# Reading a minibinder interface on a Helicobacter NYN domain-containing protein

A phenylalanine flanked by leucines and alanines marks the middle of a greasy helical face on the target, an NYN domain-containing protein from Helicobacter. The starting design, an 82-residue minibinder with three helices, gathers side chains around that ring. The structures here are modeled, so read every effect on binding as a prediction, not a measurement.

Target sequence, possibly a single domain of the protein: MAKNLALFIDCDRLEAAFMTLIFDYLQNEGYNICVKRAYITKDNLDLWYSQLDRHYFRISIGNSQANNNMRLSVDVSKALYSGNYDSIAIASNYREFGVLASEVRTKGLEALCFYQFSKGNEAFLKRAYNIIYNLEPKNVSEQSSEMTSTGDMLDIFASALEGLDTQTLGEKIGDQTTSAKTTTRKPRATKSTKATSTKATTAKKK

Starting binder: NDNPGLSPGEQREHFRRRVELRRQLRVRFAQNLAAHRAGDPAGFRRTARQMLDIALQLMEVARRKHRQKVALLISIAQQFIQ

That phenylalanine is target F157, and binder L25, F29, M51, L73 and I76 surround it. Each step edits the incumbent, meaning the best design so far, and is compared with it.

## The face around target F157

Step 1 is L25M, in helix 1, where the leucine rests against target F157 and L161. Predicted binding is essentially unchanged, so the incumbent stays. Methionine reaches the same residues, which suggests that either hydrophobic chain can fill this space.

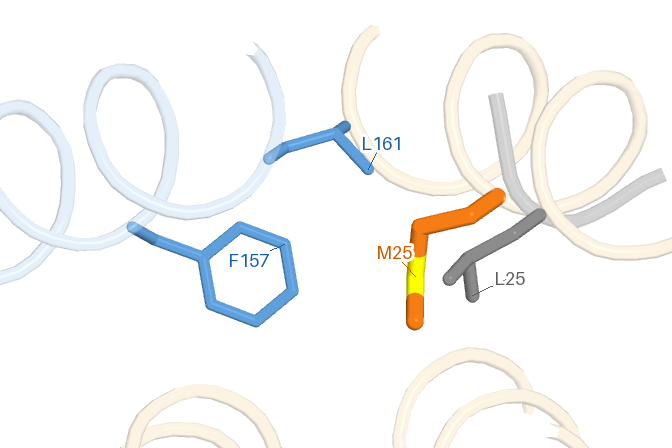
L25M beside target F157 and L161, with the old side chain gray, the new one orange and target residues blue. Dashes in these pictures mark polar contacts in a single prediction; the text goes by what most predictions agree on, which may be fewer bonds.

Step 2 pairs K69T with L73M in helix 3. The lysine lies against target L164, and the leucine against target F157 and A160. The pair is predicted to neither boost nor diminish binding and is not kept. Threonine adds target A160, while methionine extends to target L161 and L164. The binder also shifts, and its R64 loses a salt bridge to target D24, so gains and losses may cancel.

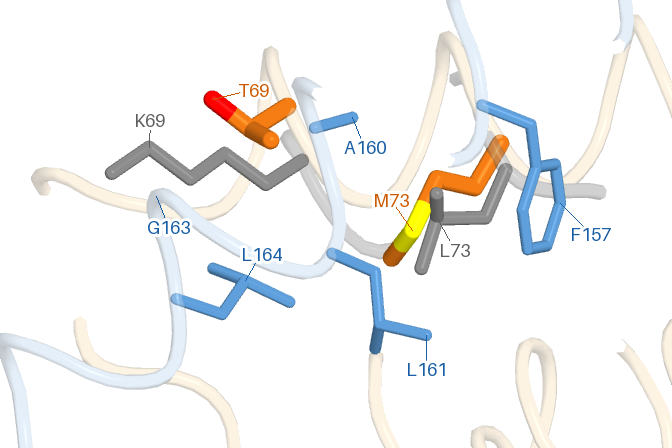
K69T and L73M with target F157, A160, L161, G163 and L164.

Step 3 combines L73M with Q78Y, replacing the same leucine and a helix 3 glutamine that only grazes target E15. Expected binding holds level, and the starting design remains the incumbent. Tyrosine forms a hydrogen bond to target E15, and methionine again spreads onto target L161 and L164. Extra contacts alone evidently need not make a better design.

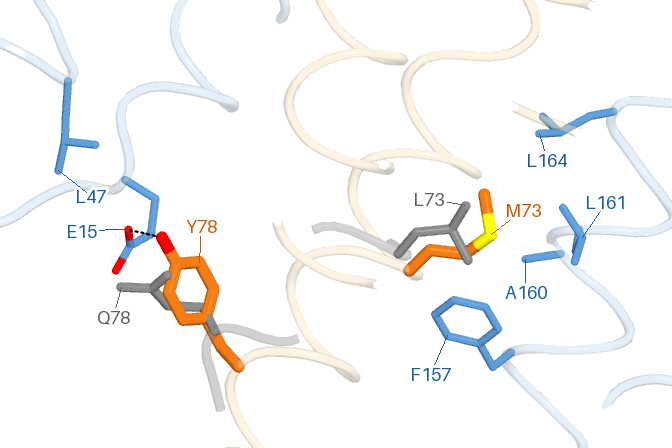
L73M and Q78Y with target E15, L47, F157, A160, L161 and L164.

Step 4 makes H66N and L73Q in helix 3. The histidine touches target L164 and Q167, and the leucine sits on target F157 and A160. Together the edits are predicted to boost binding, and both are carried forward. Asparagine keeps target L164, and glutamine keeps the leucine's partners, probably through the nonpolar stem beneath its amide. The pose adjusts, bringing binder F15 to target T168, binder E60 to target R54 and binder Q68 to target L21. The new seating may be the benefit, but this step cannot credit either edit alone.

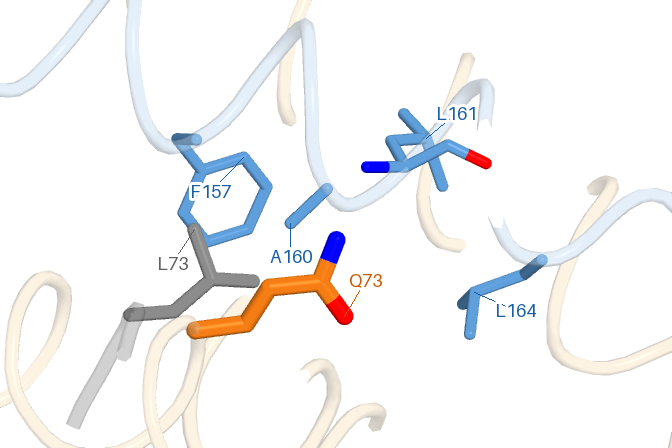
L73Q with target F157, A160, L161 and L164.

## The flank near target A17 and F18

Step 5, E60W, replaces the helix 2 glutamate that now forms a salt bridge with target R54. The prediction is for about the same binding, so E60 stays. Tryptophan lies across target A16, A17, T20 and Q51 in a shifted pose, and binder Q68 leaves target L21. The broad ring may simply repay what the rearrangement costs.

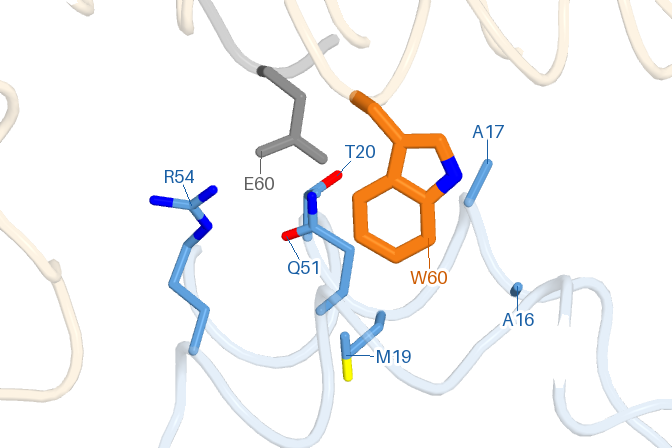
E60W with target A16, A17, M19, T20, Q51 and R54.

Step 6 is A71L, at a helix 3 alanine tucked against target A17 and F18. This edit is predicted to diminish binding and is dropped. Leucine reaches target F18, P137 and V140, but the binder moves, its S75 loses a hydrogen bond to target E15, and its Q68 comes off target L21. A small side chain probably lets this helix sit close.

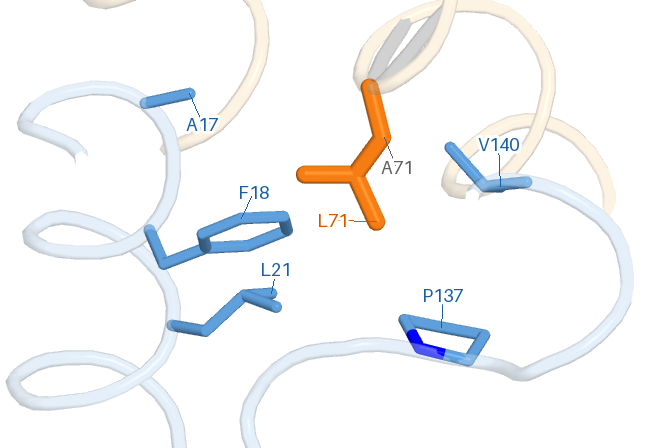
A71L with target A17, F18, L21, P137 and V140, the old binder overlaid on the new pose.

Step 7 tries E60L, again removing the glutamate paired with target R54. Modeled binding hardly moves, and the incumbent stands. Leucine touches target Q51 as the pose shifts. Since two quite different hydrophobic residues can stand in for the glutamate, its salt bridge looks replaceable.

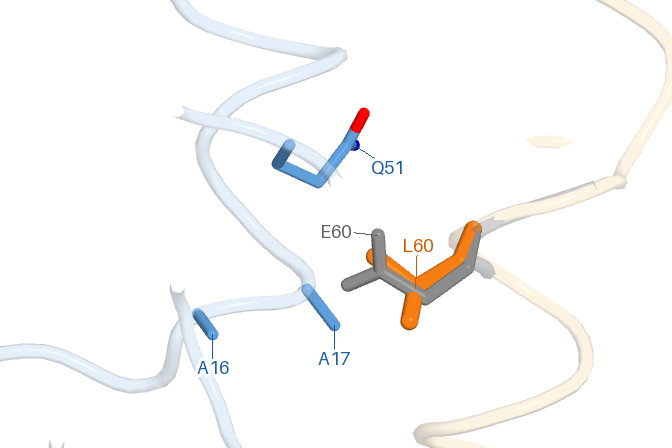
E60L with target A16, A17 and Q51, the old binder overlaid on the new pose.

## Along the target from T150 to T168

Step 8, F15A, removes a helix 1 ring that leans on target T168. The smaller residue is predicted to boost binding and joins the incumbent. Alanine only brushes target K172, but binder R22 now lies against target T168, and binder Q68 gains a hydrogen bond to the backbone of target L135. A bulky group at the rim may have been obstructing a better fit elsewhere.

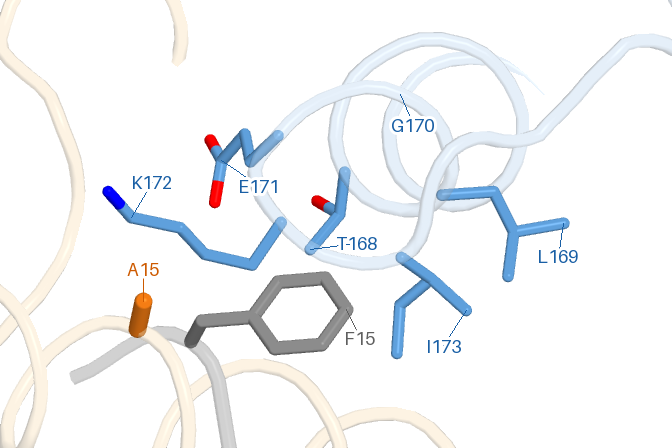
F15A with target T168, L169, G170, E171, K172 and I173.

Step 9 brings N66F and F80N to opposite ends of helix 3. The asparagine touches target L164, while the phenylalanine covers target T150, M153 and L154. The combination is predicted to diminish binding sharply and is discarded. The variant cannot be placed reliably on the target, so there are no new contacts to read. Trading a ring for a small amide on a largely nonpolar patch is a plausible cause, though added bulk at position 66 could also contribute.

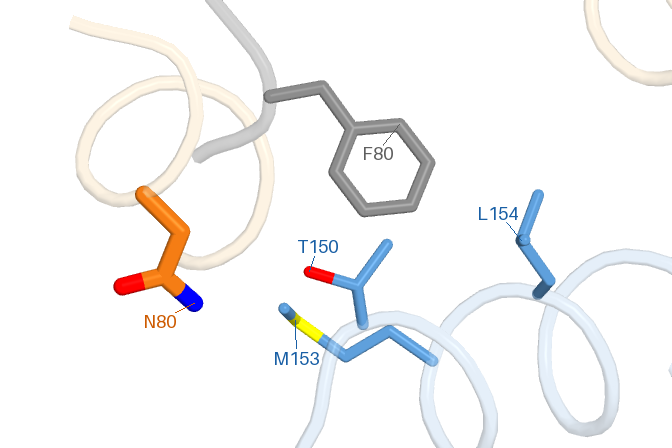
F80N with target T150, M153 and L154, the variant overlaid on the earlier design's pose.

Step 10 is Q73L, restoring the original leucine where glutamine meets target F157 and A160. The reversal is predicted to diminish binding, so Q73 stays. Leucine holds both partners and adds target L161, yet the pose shifts and binder Q68 loses target L21 and its hydrogen bond to target L135. This isolates a preference for glutamine in the current background, perhaps because of how it seats the helix. The value of H66N alone remains unknown.

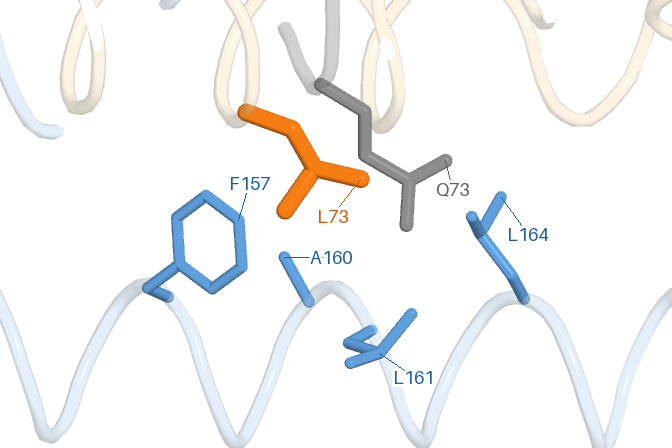
Q73L with target F157, A160, L161 and L164.

## Helix 3 beside target E15

Step 11, S75Y, changes a serine that hydrogen bonds to target E15 and nestles against target F18. Tyrosine is predicted to diminish binding and is not adopted. It still touches target E15, but without the hydrogen bond or the contact with target F18. Both side chains carry a hydroxyl, but the ring probably holds it too far out to do the same job.

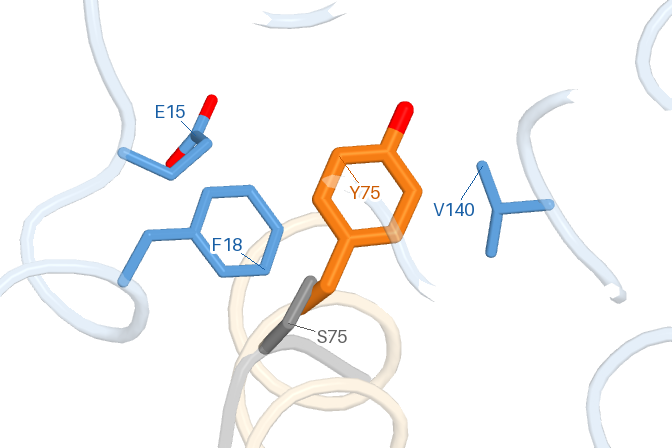
S75Y with target E15, F18 and V140.

Step 12 makes S75W at that same serine beside target E15 and F18. It too is predicted to diminish binding, leaving serine in place. Tryptophan turns to target V140 and M153, the pose moves, and binder Q68 loses its hold on target L21 and L135. Both aromatic variants suggest that this spot suits a short hydrogen bond donor.

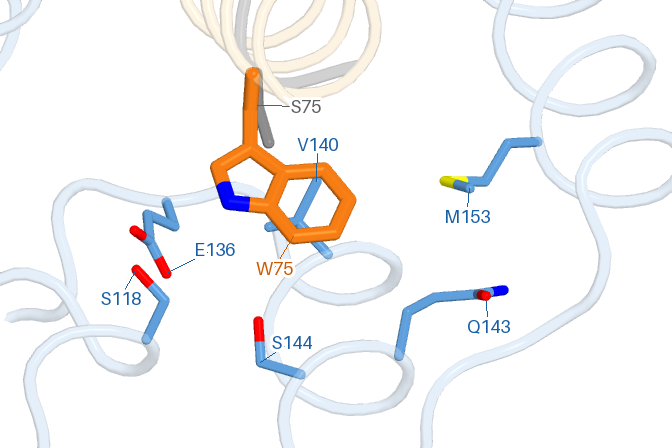
S75W with target S118, E136, V140, Q143, S144 and M153, the old binder overlaid on the new pose.

## Helix 2 and the turn into helix 3

Step 13 is L58V, at a helix 2 leucine with only glancing contact to target L164. The edit is predicted to diminish binding, and the incumbent is retained. Valine settles against target L164, but the shifted binder pulls its L25 and F29 off target F157, and its R17 comes near the like charge of target R54. Valine is shorter and less comfortable in a helix, so it may disturb the packing that positions helix 1.

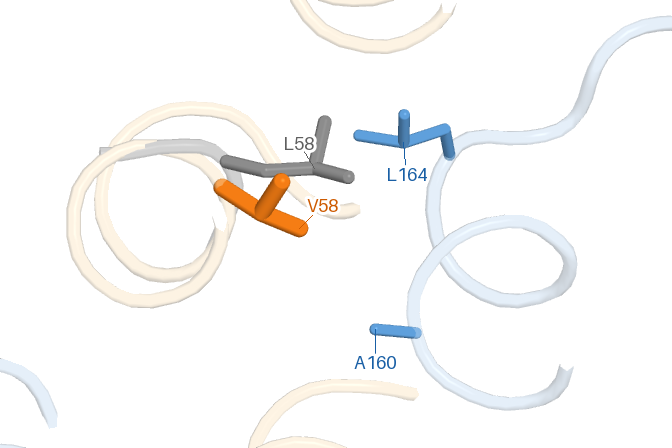
L58V with target A160 and L164, the old binder overlaid on the new pose.

Step 14 combines R64D and R67A early in helix 3, where both arginines form salt bridges with target D24. These edits are predicted to diminish binding by a large margin, and neither is kept. Neither new residue holds a lasting target contact, and in the shifted pose binder Q68 and S75 lose their hydrogen bonds. Removing the positive charge while placing an acid near target D24 is the likely problem, although the two effects cannot be separated.

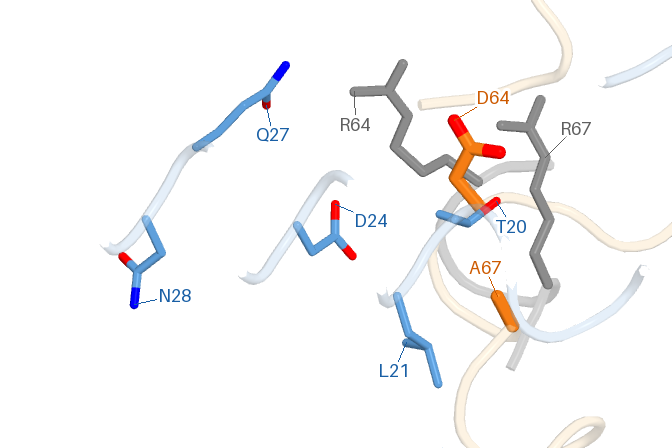
R64D and R67A with target T20, L21, D24, Q27 and N28.

Step 15, E60Q, neutralizes the helix 2 partner of target R54. The amide is predicted to diminish binding, so glutamate remains. Glutamine scarcely reaches target Q51, the pose changes, and binder R22 and R26 lose their salt bridges to target D165. Losing the bridge to target R54 cannot be the whole explanation, because tryptophan and leucine are tolerated on an earlier incumbent. Those residues may compensate with packing that glutamine does not supply.

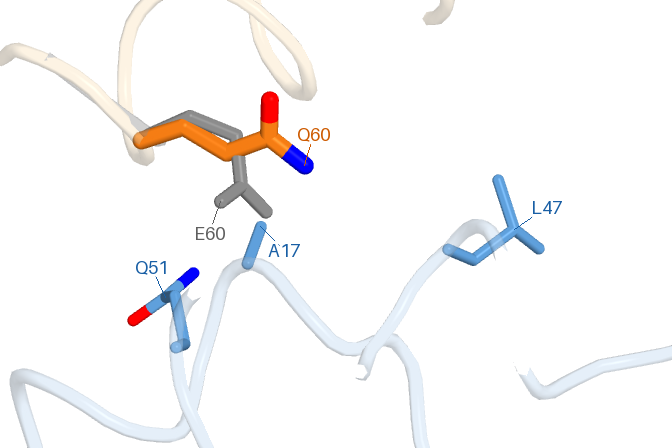
E60Q with target A17, L47 and Q51, the old binder overlaid on the new pose.

## Around target M153, L154 and I156

Step 16 pairs F29D in helix 1 with L72Y in helix 3. The phenylalanine spans target L154, F157, A158 and L161, and the leucine touches target I156. The pair is predicted to diminish binding and is set aside. The binder takes a different pose, with aspartate touching only target L154 and tyrosine on target P137. A short, charged residue probably covers this greasy face poorly, but the larger tyrosine may share the responsibility.

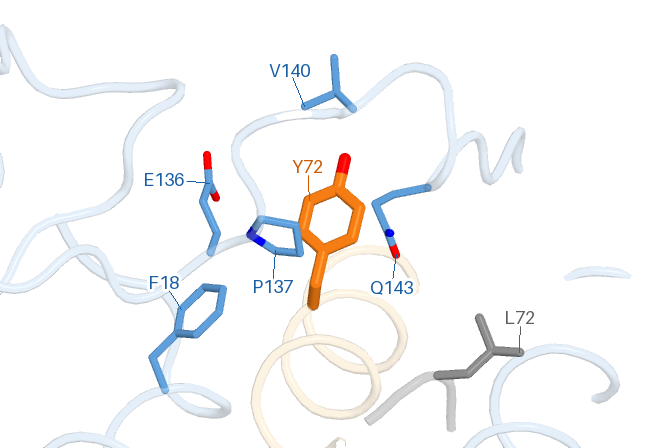
L72Y with target F18, E136, P137, V140 and Q143, the old binder overlaid on the new pose.

Step 17 is Q79K, at a helix 3 glutamine lying against target M153. Lysine is predicted to boost binding and enters the incumbent. It keeps target M153 and adds a salt bridge to target E15, a likely fit for a long nonpolar stem with a charged tip. The gain comes even though binder R22, R63 and R64 lose salt bridges to target D165, E171 and D24, respectively, suggesting that charge pairs differ in value.

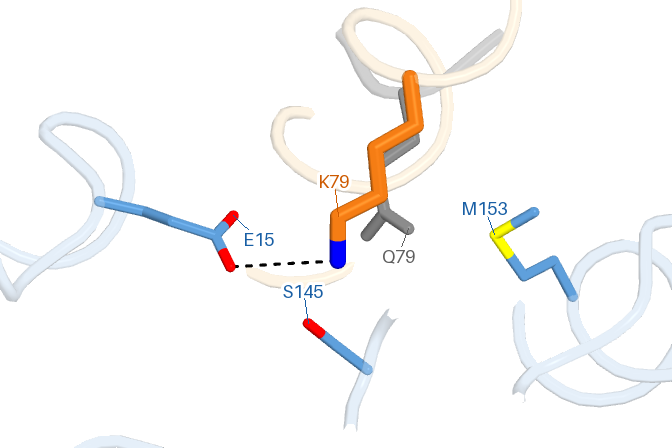
Q79K with target E15, S145 and M153.

Step 18, F80Y, adds a hydroxyl to the helix 3 ring that covers target T150, M153 and L154. This small addition is predicted to diminish binding greatly, so phenylalanine stays. Tyrosine keeps those partners and hydrogen bonds to the backbone of target T150 and L154, while binder F29 loses target L161. The contacts do not explain so large an effect. One possibility is that stripping water from the hydroxyl and fitting it against the target helix costs more than the new bonds return.

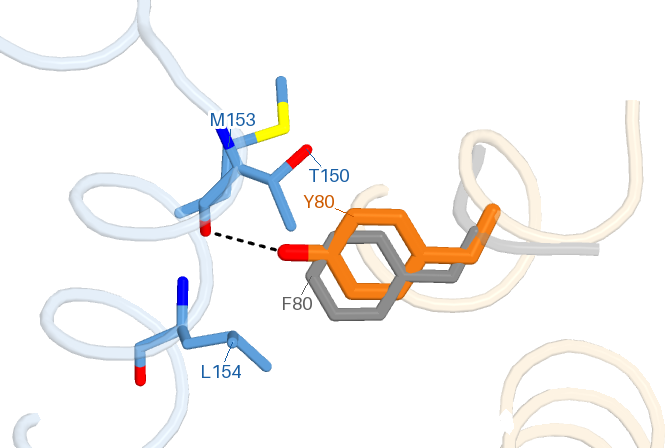
F80Y with target T150, M153 and L154.

## The whole interface

The best design of the series is the incumbent from step 17, carrying F15A, H66N, L73Q and Q79K. Together these edits are predicted to boost binding greatly over the start, and the interface is modeled with confidence.

Final binder: NDNPGLSPGEQREHARRRVELRRQLRVRFAQNLAAHRAGDPAGFRRTARQMLDIALQLMEVARRKNRQKVALQISIAQKFIQ

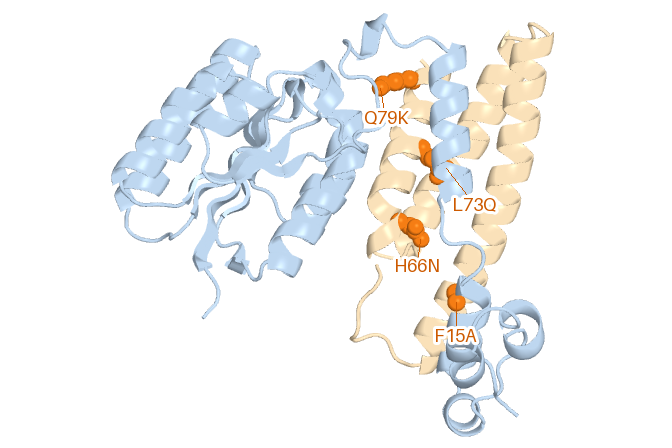
The final complex, with the target pale blue, the binder pale orange and side chains that differ from the start as orange spheres.

The predictions favor a binder that covers the target helix from T150 to L161 with mostly nonpolar side chains. Binder F29 and F80 supply the rings, with the clearest evidence for an unsubstituted phenylalanine at 80, and position 25 accepts leucine or methionine. Binder M51 and I76 also meet target F157, though neither is varied here. Position 73 is the exception, where glutamine is favored over leucine.

Around that core, the predictions favor lysine at binder position 79 and serine at 75 for target E15, along with positive charge facing target D24, where binder R67 retains its salt bridge. They prefer alanine to the larger residues tried at binder positions 15 and 71, and leucine to valine at 58. Position 60 accepts glutamate, leucine or tryptophan, while glutamine fares worse. The changes they disfavor most directly are a polar group at 80, aromatic bulk at 75 and crowding at 71, and the paired edits caution against acids at 29 and 64. Several weaker variants gain local contacts while loosening binder Q68 or helix 1, so judge each edit by how the whole binder is predicted to sit.